Designing an antibody Fv against an HTH cro/C1-type domain-containing protein

Target sequence: MNDLAQKIGHAIRTCRVDQKITQEKLALLCNIDRSYLGRIERGEVNITVLKLYEIAHMLEVEPQTLLPKA

Starting Fv, numbered sequentially along each chain: VH: EVQLQQSGAEVVRSGASVKLSCTASGFSASEYNIHWVKQRPEKGLEWIGWIDGPYNEQYVPKFQGKATMTADTSSNTAYLQLSSLTSEDTAVYYCNAIFEDDDEFEDYWGQGTLVTVSA VL: DIVMTQSQKFMSTSVGDRVSITCKASQNIGYFLAWYQQKPGQSPKLMIYSAETRATGVPDRFTGSGSGTDFTLTISNMQSEDLADYFCQQYYGHPSTFGAGTKLELK

A model of the two together, with the target as the first chain:
């Protein structure tokens, strides 16, 4: 579970950086604190599927893009 | 300082394979996507795909089967292998990463590797 | 794939001129557009991202504008070191795609 949270958080961060969206801006788009997004990206939070879909929407990617390979 | 150092130019025969390298310094390649880009003078720039350390990789459909991307975390190096080479594969190949530092973005490119495919 | 069209392959200019390079996307890409500069024998260099944001160290004479489908890179007070190829790139859709480039040349 912690390994999965780290892989998802990593995918969120690399996707965000590739699109040149700051942590502050993505947090604003998702209506969450920047520090909370930071914890998500570091894998320190077990986010819900609903939160994952919201983040994917704001990054304009399919949610499965943020999931690690099986 | 952040740098992407690419392997040297290659001259290879049609039908062969070649493996190019891109070594990162000043940051961990496992923390950022390494992108590969093909450039031919008359055809412009084309994305090949990207690799996310040991976690994931994605290819532009045109390059599926032609290109294979791998990474070695211990050497901080990404690789691009091109198979079944033809004259259409003669190009300069770049690696690229986008680095985030304190809410600013910097774009780093390797110096490029020329691959020349001979008959 | 999203097609990025730079209608002018070459543009003649002089030092001190104001130059505008255009780029048109085949669909709405919002503000997910970058401009790159490339000189012979060199790798591309990011000049503008998010349509209008100058990358670190890029002179104020470079201005990006536009959104949606129509984008412009403007160079005010053209300098000799600005002679290069300029490419637009969309990073809204997958795969990311580049325009064919516009080369600035001296008159």
């Amino acid at each position: 579970m912690n390994d999965l949270a780290q892989k998802i958080g990593h995918a969120i961060r690399t996707c965000r950086v590739d699109q040149k969206i700051t942590q502050e801006k993505l947090a604003l788009l998702c209506n969450i604190d920047r520090s909370y997004l930071g914890r998500i990206e570091r894998g320190e939070v077990n986010i819900t599927v609903l939160k994952l879909y919201e983040i994917a929407h704001m990054l304009e990617v399919e949610p499965q893009t943020l999931l690690p390979k099986a | 300082e952040v740098q992407l150092q690419q392997s040297g130019a290659e001259v290879v025969r049609s039908g062969a394979s070649v493996k190019l390298s891109c070594t990162a310094s000043g940051f961990s390649a496992s923390e950022y996507n390494i992108h590969w880009v093909k450039q031919r003078p008359e055809k412009g720039l084309e994305w090949i795909g990207w690799i996310d350390g040991p976690y994931n990789e994605q290819y532009v459909p045109k390059f599926q089967g032609k290109a294979t991307m791998t990474a070695d975390t211990s050497s901080n190096t990404a690789y691009l292998q091109l198979s079944s080479l033809t004259s259409e594969d003669t190009a300069v190949y770049y690696c690229n990463a986008i680095f985030e530092d304190d809410d600013e973005f910097e774009d780093y490119w390797g110096q490029g590797t020329l691959v020349t495919v001979s008959a | 794939d999203i097609v990025m069209t730079q209608s002018q392959k070459f543009m003649s200019t002089s030092v001190g001129d104001r130059v505008s390079i255009t780029c048109k996307a085949s669909q709405n890409i919002g503000y997910f557009l970058a401009w790159y500069q490339q000189k012979p024998g060199q790798s591309p260099k990011l000049m503008i991202y998010s349509a209008e944001t100058r990358a670190t160290g890029v002179p104020d004479r470079f201005t990006g504008s536009g959104s949606g489908t129509d984008f412009t890179l403007t160079i005010s007070n053209m300098q000799s070191e600005d002679l290069a190829d300029y490419f637009c790139q969309q990073y809204y859709g997958h795969p990311s795609t580049f325009g064919a480039g516009t080369k600035l040349e001296l008159k």

All structures and outcomes here are computed predictions, and none has been measured experimentally.

1. Does heavy-chain D52E + D103H + light-chain Y49F do anything to binding? Yes, it is predicted to weaken it. In the parent sequence, heavy-chain Asp52 hydrogen-bonds to target His10, heavy-chain Asp103 forms a salt bridge with target Arg34, and light-chain Tyr49 rests against target Lys20. The variant cannot be placed reliably, so the cause is unclear. The parent sequence stays.

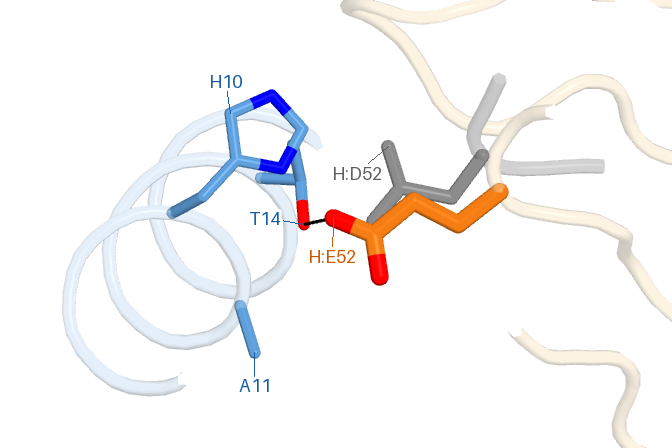
Heavy-chain D52E near target His10, Ala11 and Thr14, with the old side chain gray, the new one orange and target residues blue. Dashes in these pictures mark polar contacts in a single prediction; the text follows the consensus of the predictions, so the two can differ.

2. Would heavy-chain D52S + F105I disrupt binding? No, it is predicted to enhance it, and both changes enter the parent sequence. In CDR-H2, Ser52 keeps the hydrogen bond to target His10 with a smaller, uncharged side chain. In CDR-H3, Ile105 retains target Lys20 and Thr22 but gives up the phenylalanine's packing on Val17 and Ile21. Heavy-chain Glu100 shifts toward target Thr22 and Gln23. Smaller residues may let the loops settle better, though neither change is tested alone.

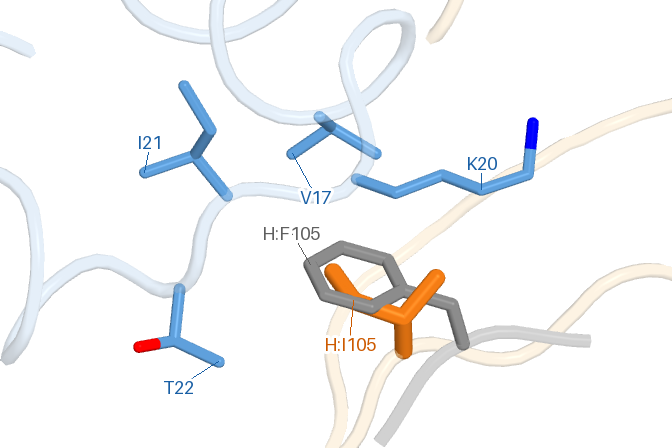
Heavy-chain F105I beside target Val17, Lys20, Ile21 and Thr22.

3. What happens when the binder carries heavy-chain S30P + light-chain Y92D? Binding probably deteriorates sharply, so the parent sequence stands. Heavy-chain Ser30 only grazes target His10, as light-chain Tyr92 does target Glu60, and the variant has no dependable pose. Proline might distort CDR-H1, or aspartate might repel Glu60.

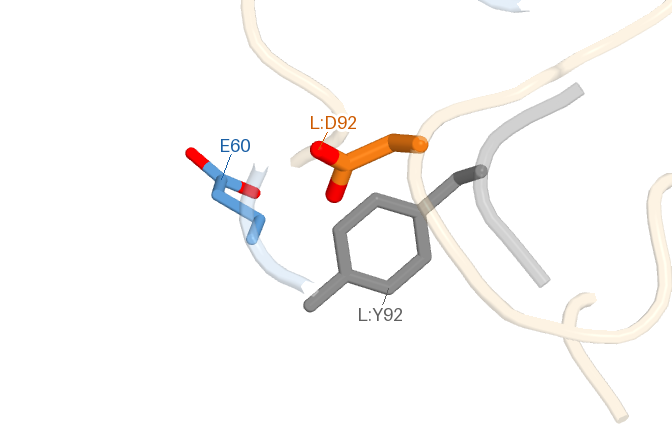
Light-chain Y92D beside target Glu60.

4. Does light-chain P95N affect binding at all? Yes, the prediction is stronger binding, and Asn95 joins the parent sequence. Neither residue holds a steady contact with the target. However, neighboring light-chain His94 now packs against target Cys15 and Asp18 and hydrogen-bonds to Asp18. Removing the rigid proline plausibly lets CDR-L3 reposition.

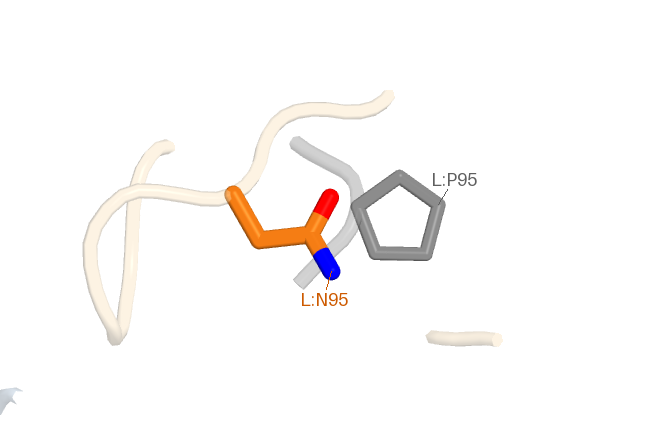
Light-chain P95N, with the old binder laid onto the new pose and no target residue near enough to draw.

5. Would heavy-chain E31D + light-chain Y31L disrupt binding? No, predicted binding looks undisturbed. Heavy-chain Glu31 skims target Arg13 and Thr14, whereas Asp31 hydrogen-bonds to Arg13 through its backbone. Light-chain position 31 has no lasting contact either way. Keeping the acid and swapping a peripheral residue seems to matter little, and neither change is kept.

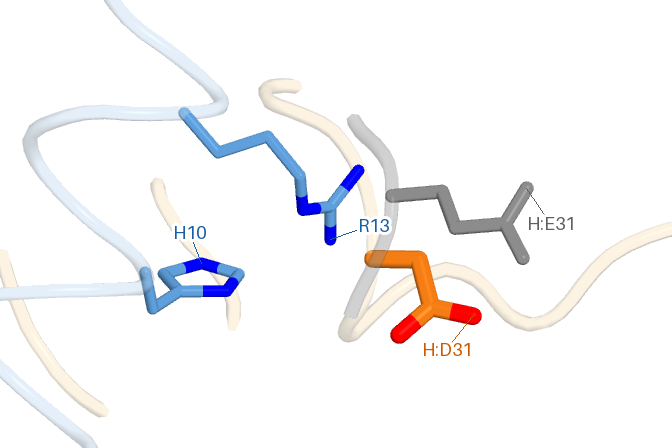
Heavy-chain E31D near target His10 and Arg13.

6. What happens with heavy-chain I105R + light-chain Y92L? Binding probably falls steeply, and both changes are dropped. Heavy-chain Ile105 packs against target Lys20, while light-chain Tyr92 packs against and hydrogen-bonds to target Glu60. Arginine would put positive charge beside a lysine, and leucine has neither a ring nor a polar group. Without a reliable pose for the variant, these remain guesses.

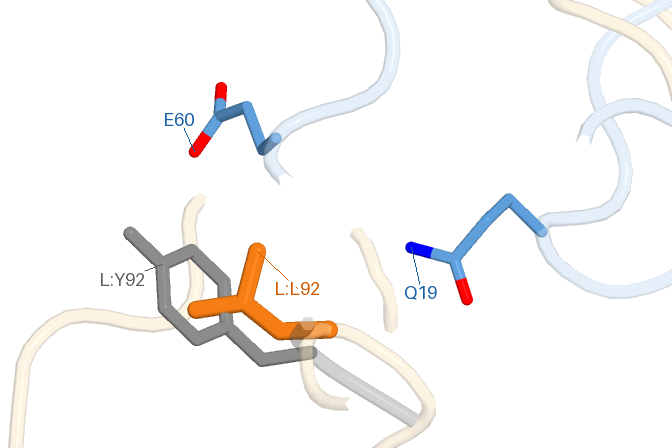
Light-chain Y92L near target Gln19 and Glu60, with the variant laid onto the earlier design's pose.

7. Does heavy-chain Y55G + D103N + light-chain G93N alter binding? Not really, it is predicted to be neutral. Heavy-chain Gly55 loses the tyrosine's packing on target Lys7 and His10. Heavy-chain Asn103 trades a salt bridge with target Arg34, and an unfavorable closeness to Glu24, for hydrogen bonds to Thr22 and Glu24. Light-chain Asn93 reaches the backbone of target Glu62. Gains and losses may cancel, and the parent sequence remains.

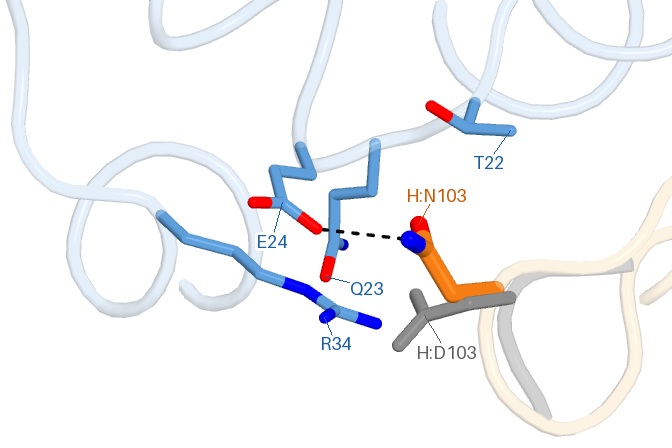
Heavy-chain D103N among target Thr22, Gln23, Glu24 and Arg34.

8. Would heavy-chain N33P + N56Q + light-chain Y31F disrupt binding? Yes, severely in the prediction, so none is kept. In CDR-H1, Asn33 hydrogen-bonds to target Thr14 and Asp18, but proline cannot donate hydrogen bonds and only packs on Thr14. Light-chain His94 also loses Asp18. Heavy-chain Gln56 gains packing on target Ala11, and light-chain Phe31 on target Lys25. These apparently cannot compensate, and the losses around Asp18 are the likeliest cause.

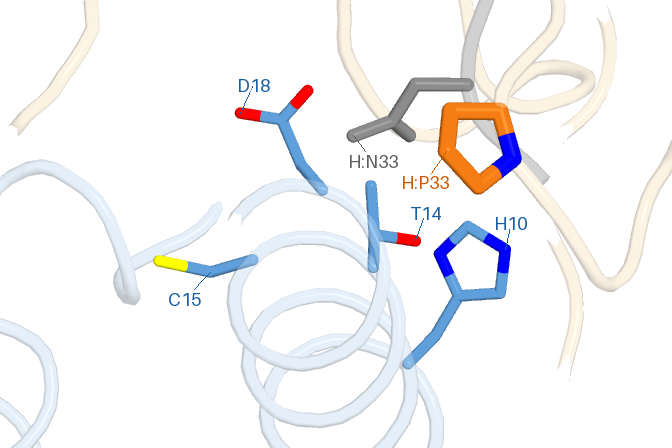
Heavy-chain N33P near target His10, Thr14, Cys15 and Asp18.

9. What happens with heavy-chain H35N + light-chain Y91S? Binding probably worsens greatly, and the parent sequence stays. Heavy-chain His35 hydrogen-bonds to target Asp18, which the shorter Asn35 hardly reaches. Light-chain Ser91 keeps target Gln19 but loses the tyrosine's packing on Lys20, although other light-chain residues move in there. Light-chain His94 again lets go of Asp18, reinforcing the suspicion that this aspartate needs close partners.

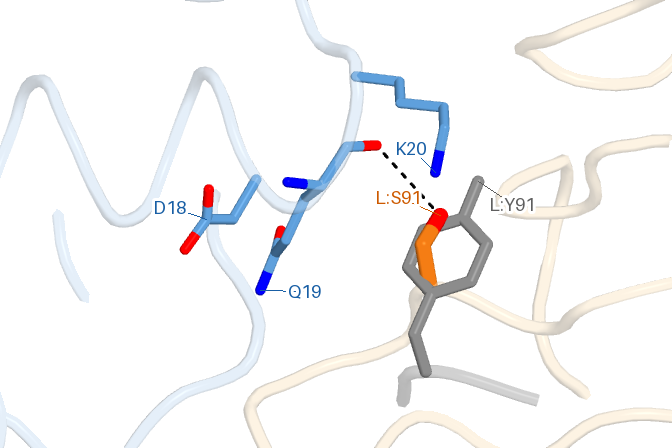
Light-chain Y91S near target Asp18, Gln19 and Lys20.

10. Does heavy-chain I98M do anything to binding? Not really, the prediction is about level, and Ile98 is retained. Both side chains pack against target Val17, and methionine also touches Asp18. A nonpolar contact presumably offers that charged residue little.

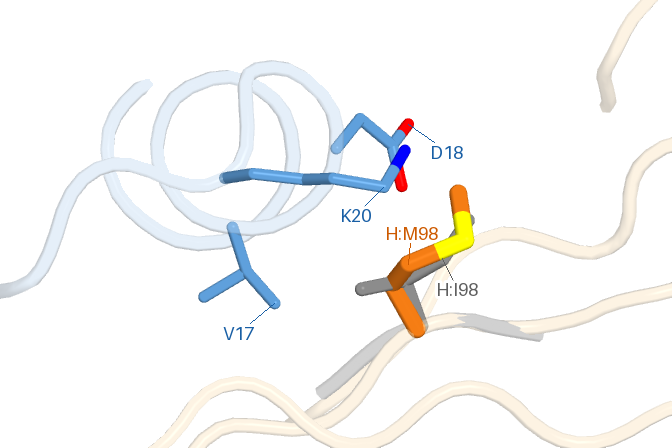
Heavy-chain I98M beside target Val17, Asp18 and Lys20.

11. Would heavy-chain E31D + I98G + light-chain F32I disrupt binding? Yes, predicted binding weakens, so the parent sequence stands. Heavy-chain Asp31 gains a salt bridge with target Arg13, but Gly98 leaves target Val17 almost uncovered. Light-chain Phe32 lies against target Gln19, Ile21 and Glu60, whereas Ile32 only brushes Gln19 and Glu60. Since E31D was part of a neutral pair in round 5, the lost packing is the more plausible cause.

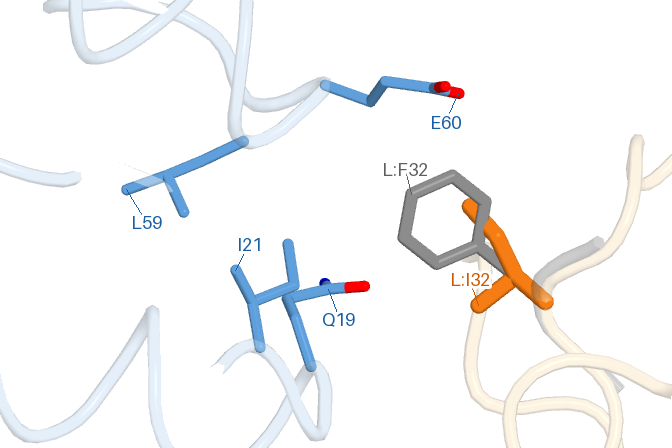
Light-chain F32I near target Gln19, Ile21, Leu59 and Glu60.

12. What happens with heavy-chain I98L + light-chain Y91M + Y92F? Binding probably stays level, and the changes are set aside. Heavy-chain Leu98 packs on target Lys20 instead of Val17. Light-chain Met91 still covers target Gln19 and Lys20, suggesting that bulk matters more there than a ring. Light-chain Phe92 keeps the packing on target Glu60 without the hydrogen bond, a loss that new light-chain bonds to Lys20 may offset.

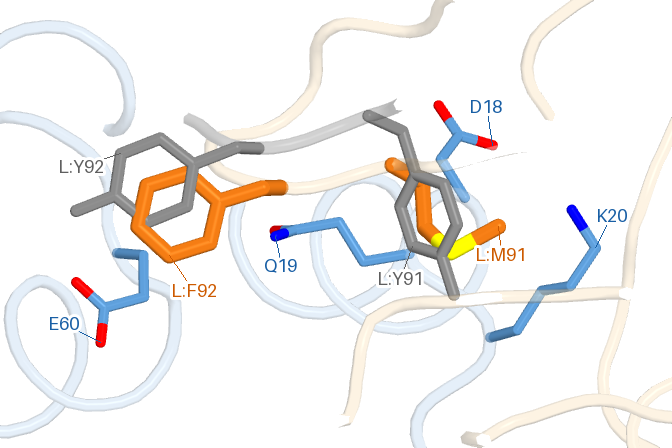
Light-chain Y91M + Y92F near target Asp18, Gln19, Lys20 and Glu60.

13. Does heavy-chain I105W affect binding? Yes, it is predicted to weaken it greatly, and Ile105 stays. Tryptophan touches more of the target, adding Val17, Ile21 and Thr22 to the isoleucine's Lys20. Yet heavy-chain Glu100 loses its hold on target Thr22 and Gln23, gained when Phe105 was replaced in round 2. A large ring here seems to push CDR-H3 out of a better arrangement.

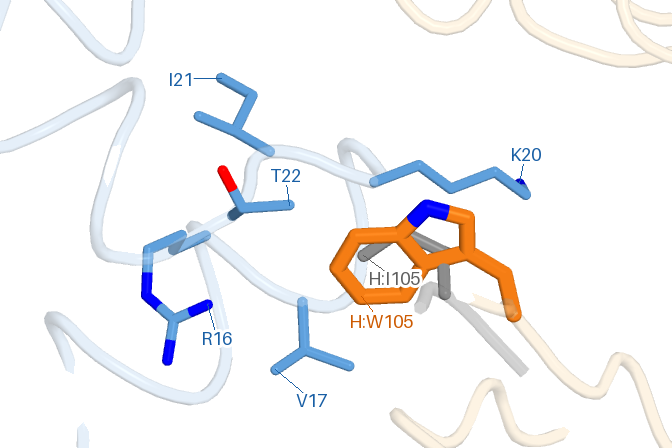
Heavy-chain I105W near target Arg16, Val17, Lys20, Ile21 and Thr22.

14. Would heavy-chain W50R + I98H + light-chain Y92H disrupt binding? No, it is expected to enhance it, and all three enter the parent sequence. Heavy-chain Trp50 only grazes target Thr65, but Arg50 packs on Thr14 and forms a salt bridge with Asp18. Heavy-chain His98 makes just light contact, while Asn33 takes over packing on target Val17. Light-chain His92 keeps the hydrogen bond to target Glu60, though His94 loses its bond to Asp18. The salt bridge is an appealing explanation, but no variant isolates it.

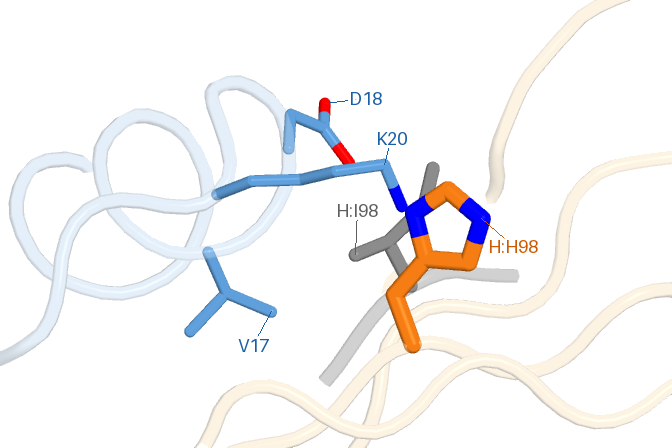
Heavy-chain I98H beside target Val17, Asp18 and Lys20.

15. What happens with heavy-chain S52R? Binding probably deteriorates, so Ser52 is kept. The serine hydrogen-bonds to target His10 and Thr14. Arginine abandons those bonds for a salt bridge with target Asp18, while heavy-chain Arg50 loses its packing on Thr14. With Asp18 already paired, another long, positive side chain may simply crowd the site.

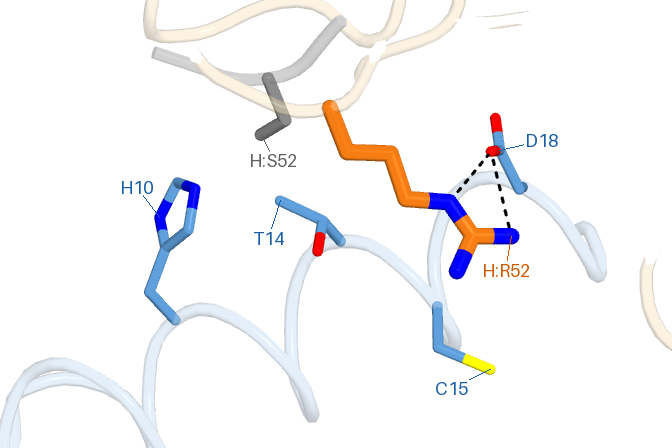
Heavy-chain S52R near target His10, Thr14, Cys15 and Asp18.

16. Does light-chain G93E do anything to binding? Yes, it is predicted to weaken it, and Gly93 stays. Glycine lightly touches target Gln19 and Val61, while glutamate finds no steady partner. Heavy-chain Glu31 also loses its salt bridge with target Arg13, which the local contacts do not explain. Asparagine was tolerated here in round 7, so negative charge near target Glu60 may be the trouble.

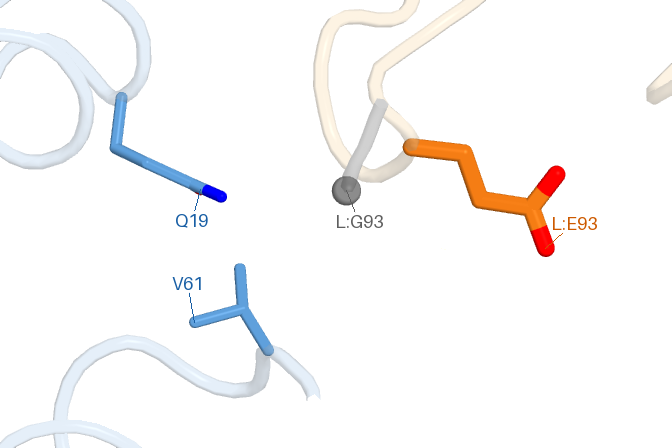
Light-chain G93E near target Gln19 and Val61.

The best design comes from round 14 and carries heavy-chain W50R + D52S + I98H + F105I and light-chain Y92H + P95N. It is predicted to bind far better than the starting Fv, with a confidently modelled interface.

Its sequence: VH: EVQLQQSGAEVVRSGASVKLSCTASGFSASEYNIHWVKQRPEKGLEWIGRISGPYNEQYVPKFQGKATMTADTSSNTAYLQLSSLTSEDTAVYYCNAHFEDDDEIEDYWGQGTLVTVSA VL: DIVMTQSQKFMSTSVGDRVSITCKASQNIGYFLAWYQQKPGQSPKLMIYSAETRATGVPDRFTGSGSGTDFTLTISNMQSEDLADYFCQQYHGHNSTFGAGTKLELK

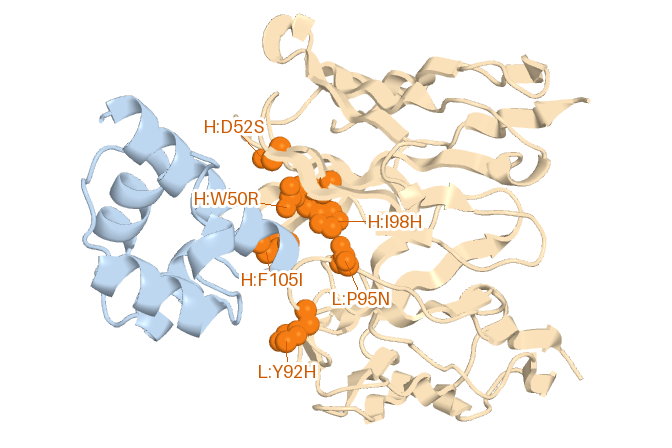
The final complex, with the target pale blue, the binder pale orange and side chains that differ from the start as orange spheres.

What does this target want from a binder? The predictions favor hydrogen-bond donors and a positive charge around target Asp18, supplied by heavy-chain Asn33, His35 and Arg50, with a small polar residue at heavy-chain 52 for target His10 and Thr14. They favor acids opposite the target's basic residues: heavy-chain Glu31 for Arg13, Glu100 for Arg16 and Arg34, and Asp107 for Lys20.

Along the target's Gln19 to Thr22 stretch, the favored designs pack a moderate, nonpolar side chain at heavy-chain 105 and substantial ones at light-chain 32, 49 and 91. A ring at light-chain 92 suits target Glu60, and asparagine is preferred to proline at light-chain 95. Heavy-chain 98 accepts several medium-sized residues.

The predictions argue against tryptophan at heavy-chain 105, arginine at heavy-chain 52 and glutamate at light-chain 93. Less certainly, because these changes come in combinations, they discourage removing the heavy-chain donors to target Asp18, shrinking the side chains that cover target Val17 and Gln19, and placing an acid at light-chain 92.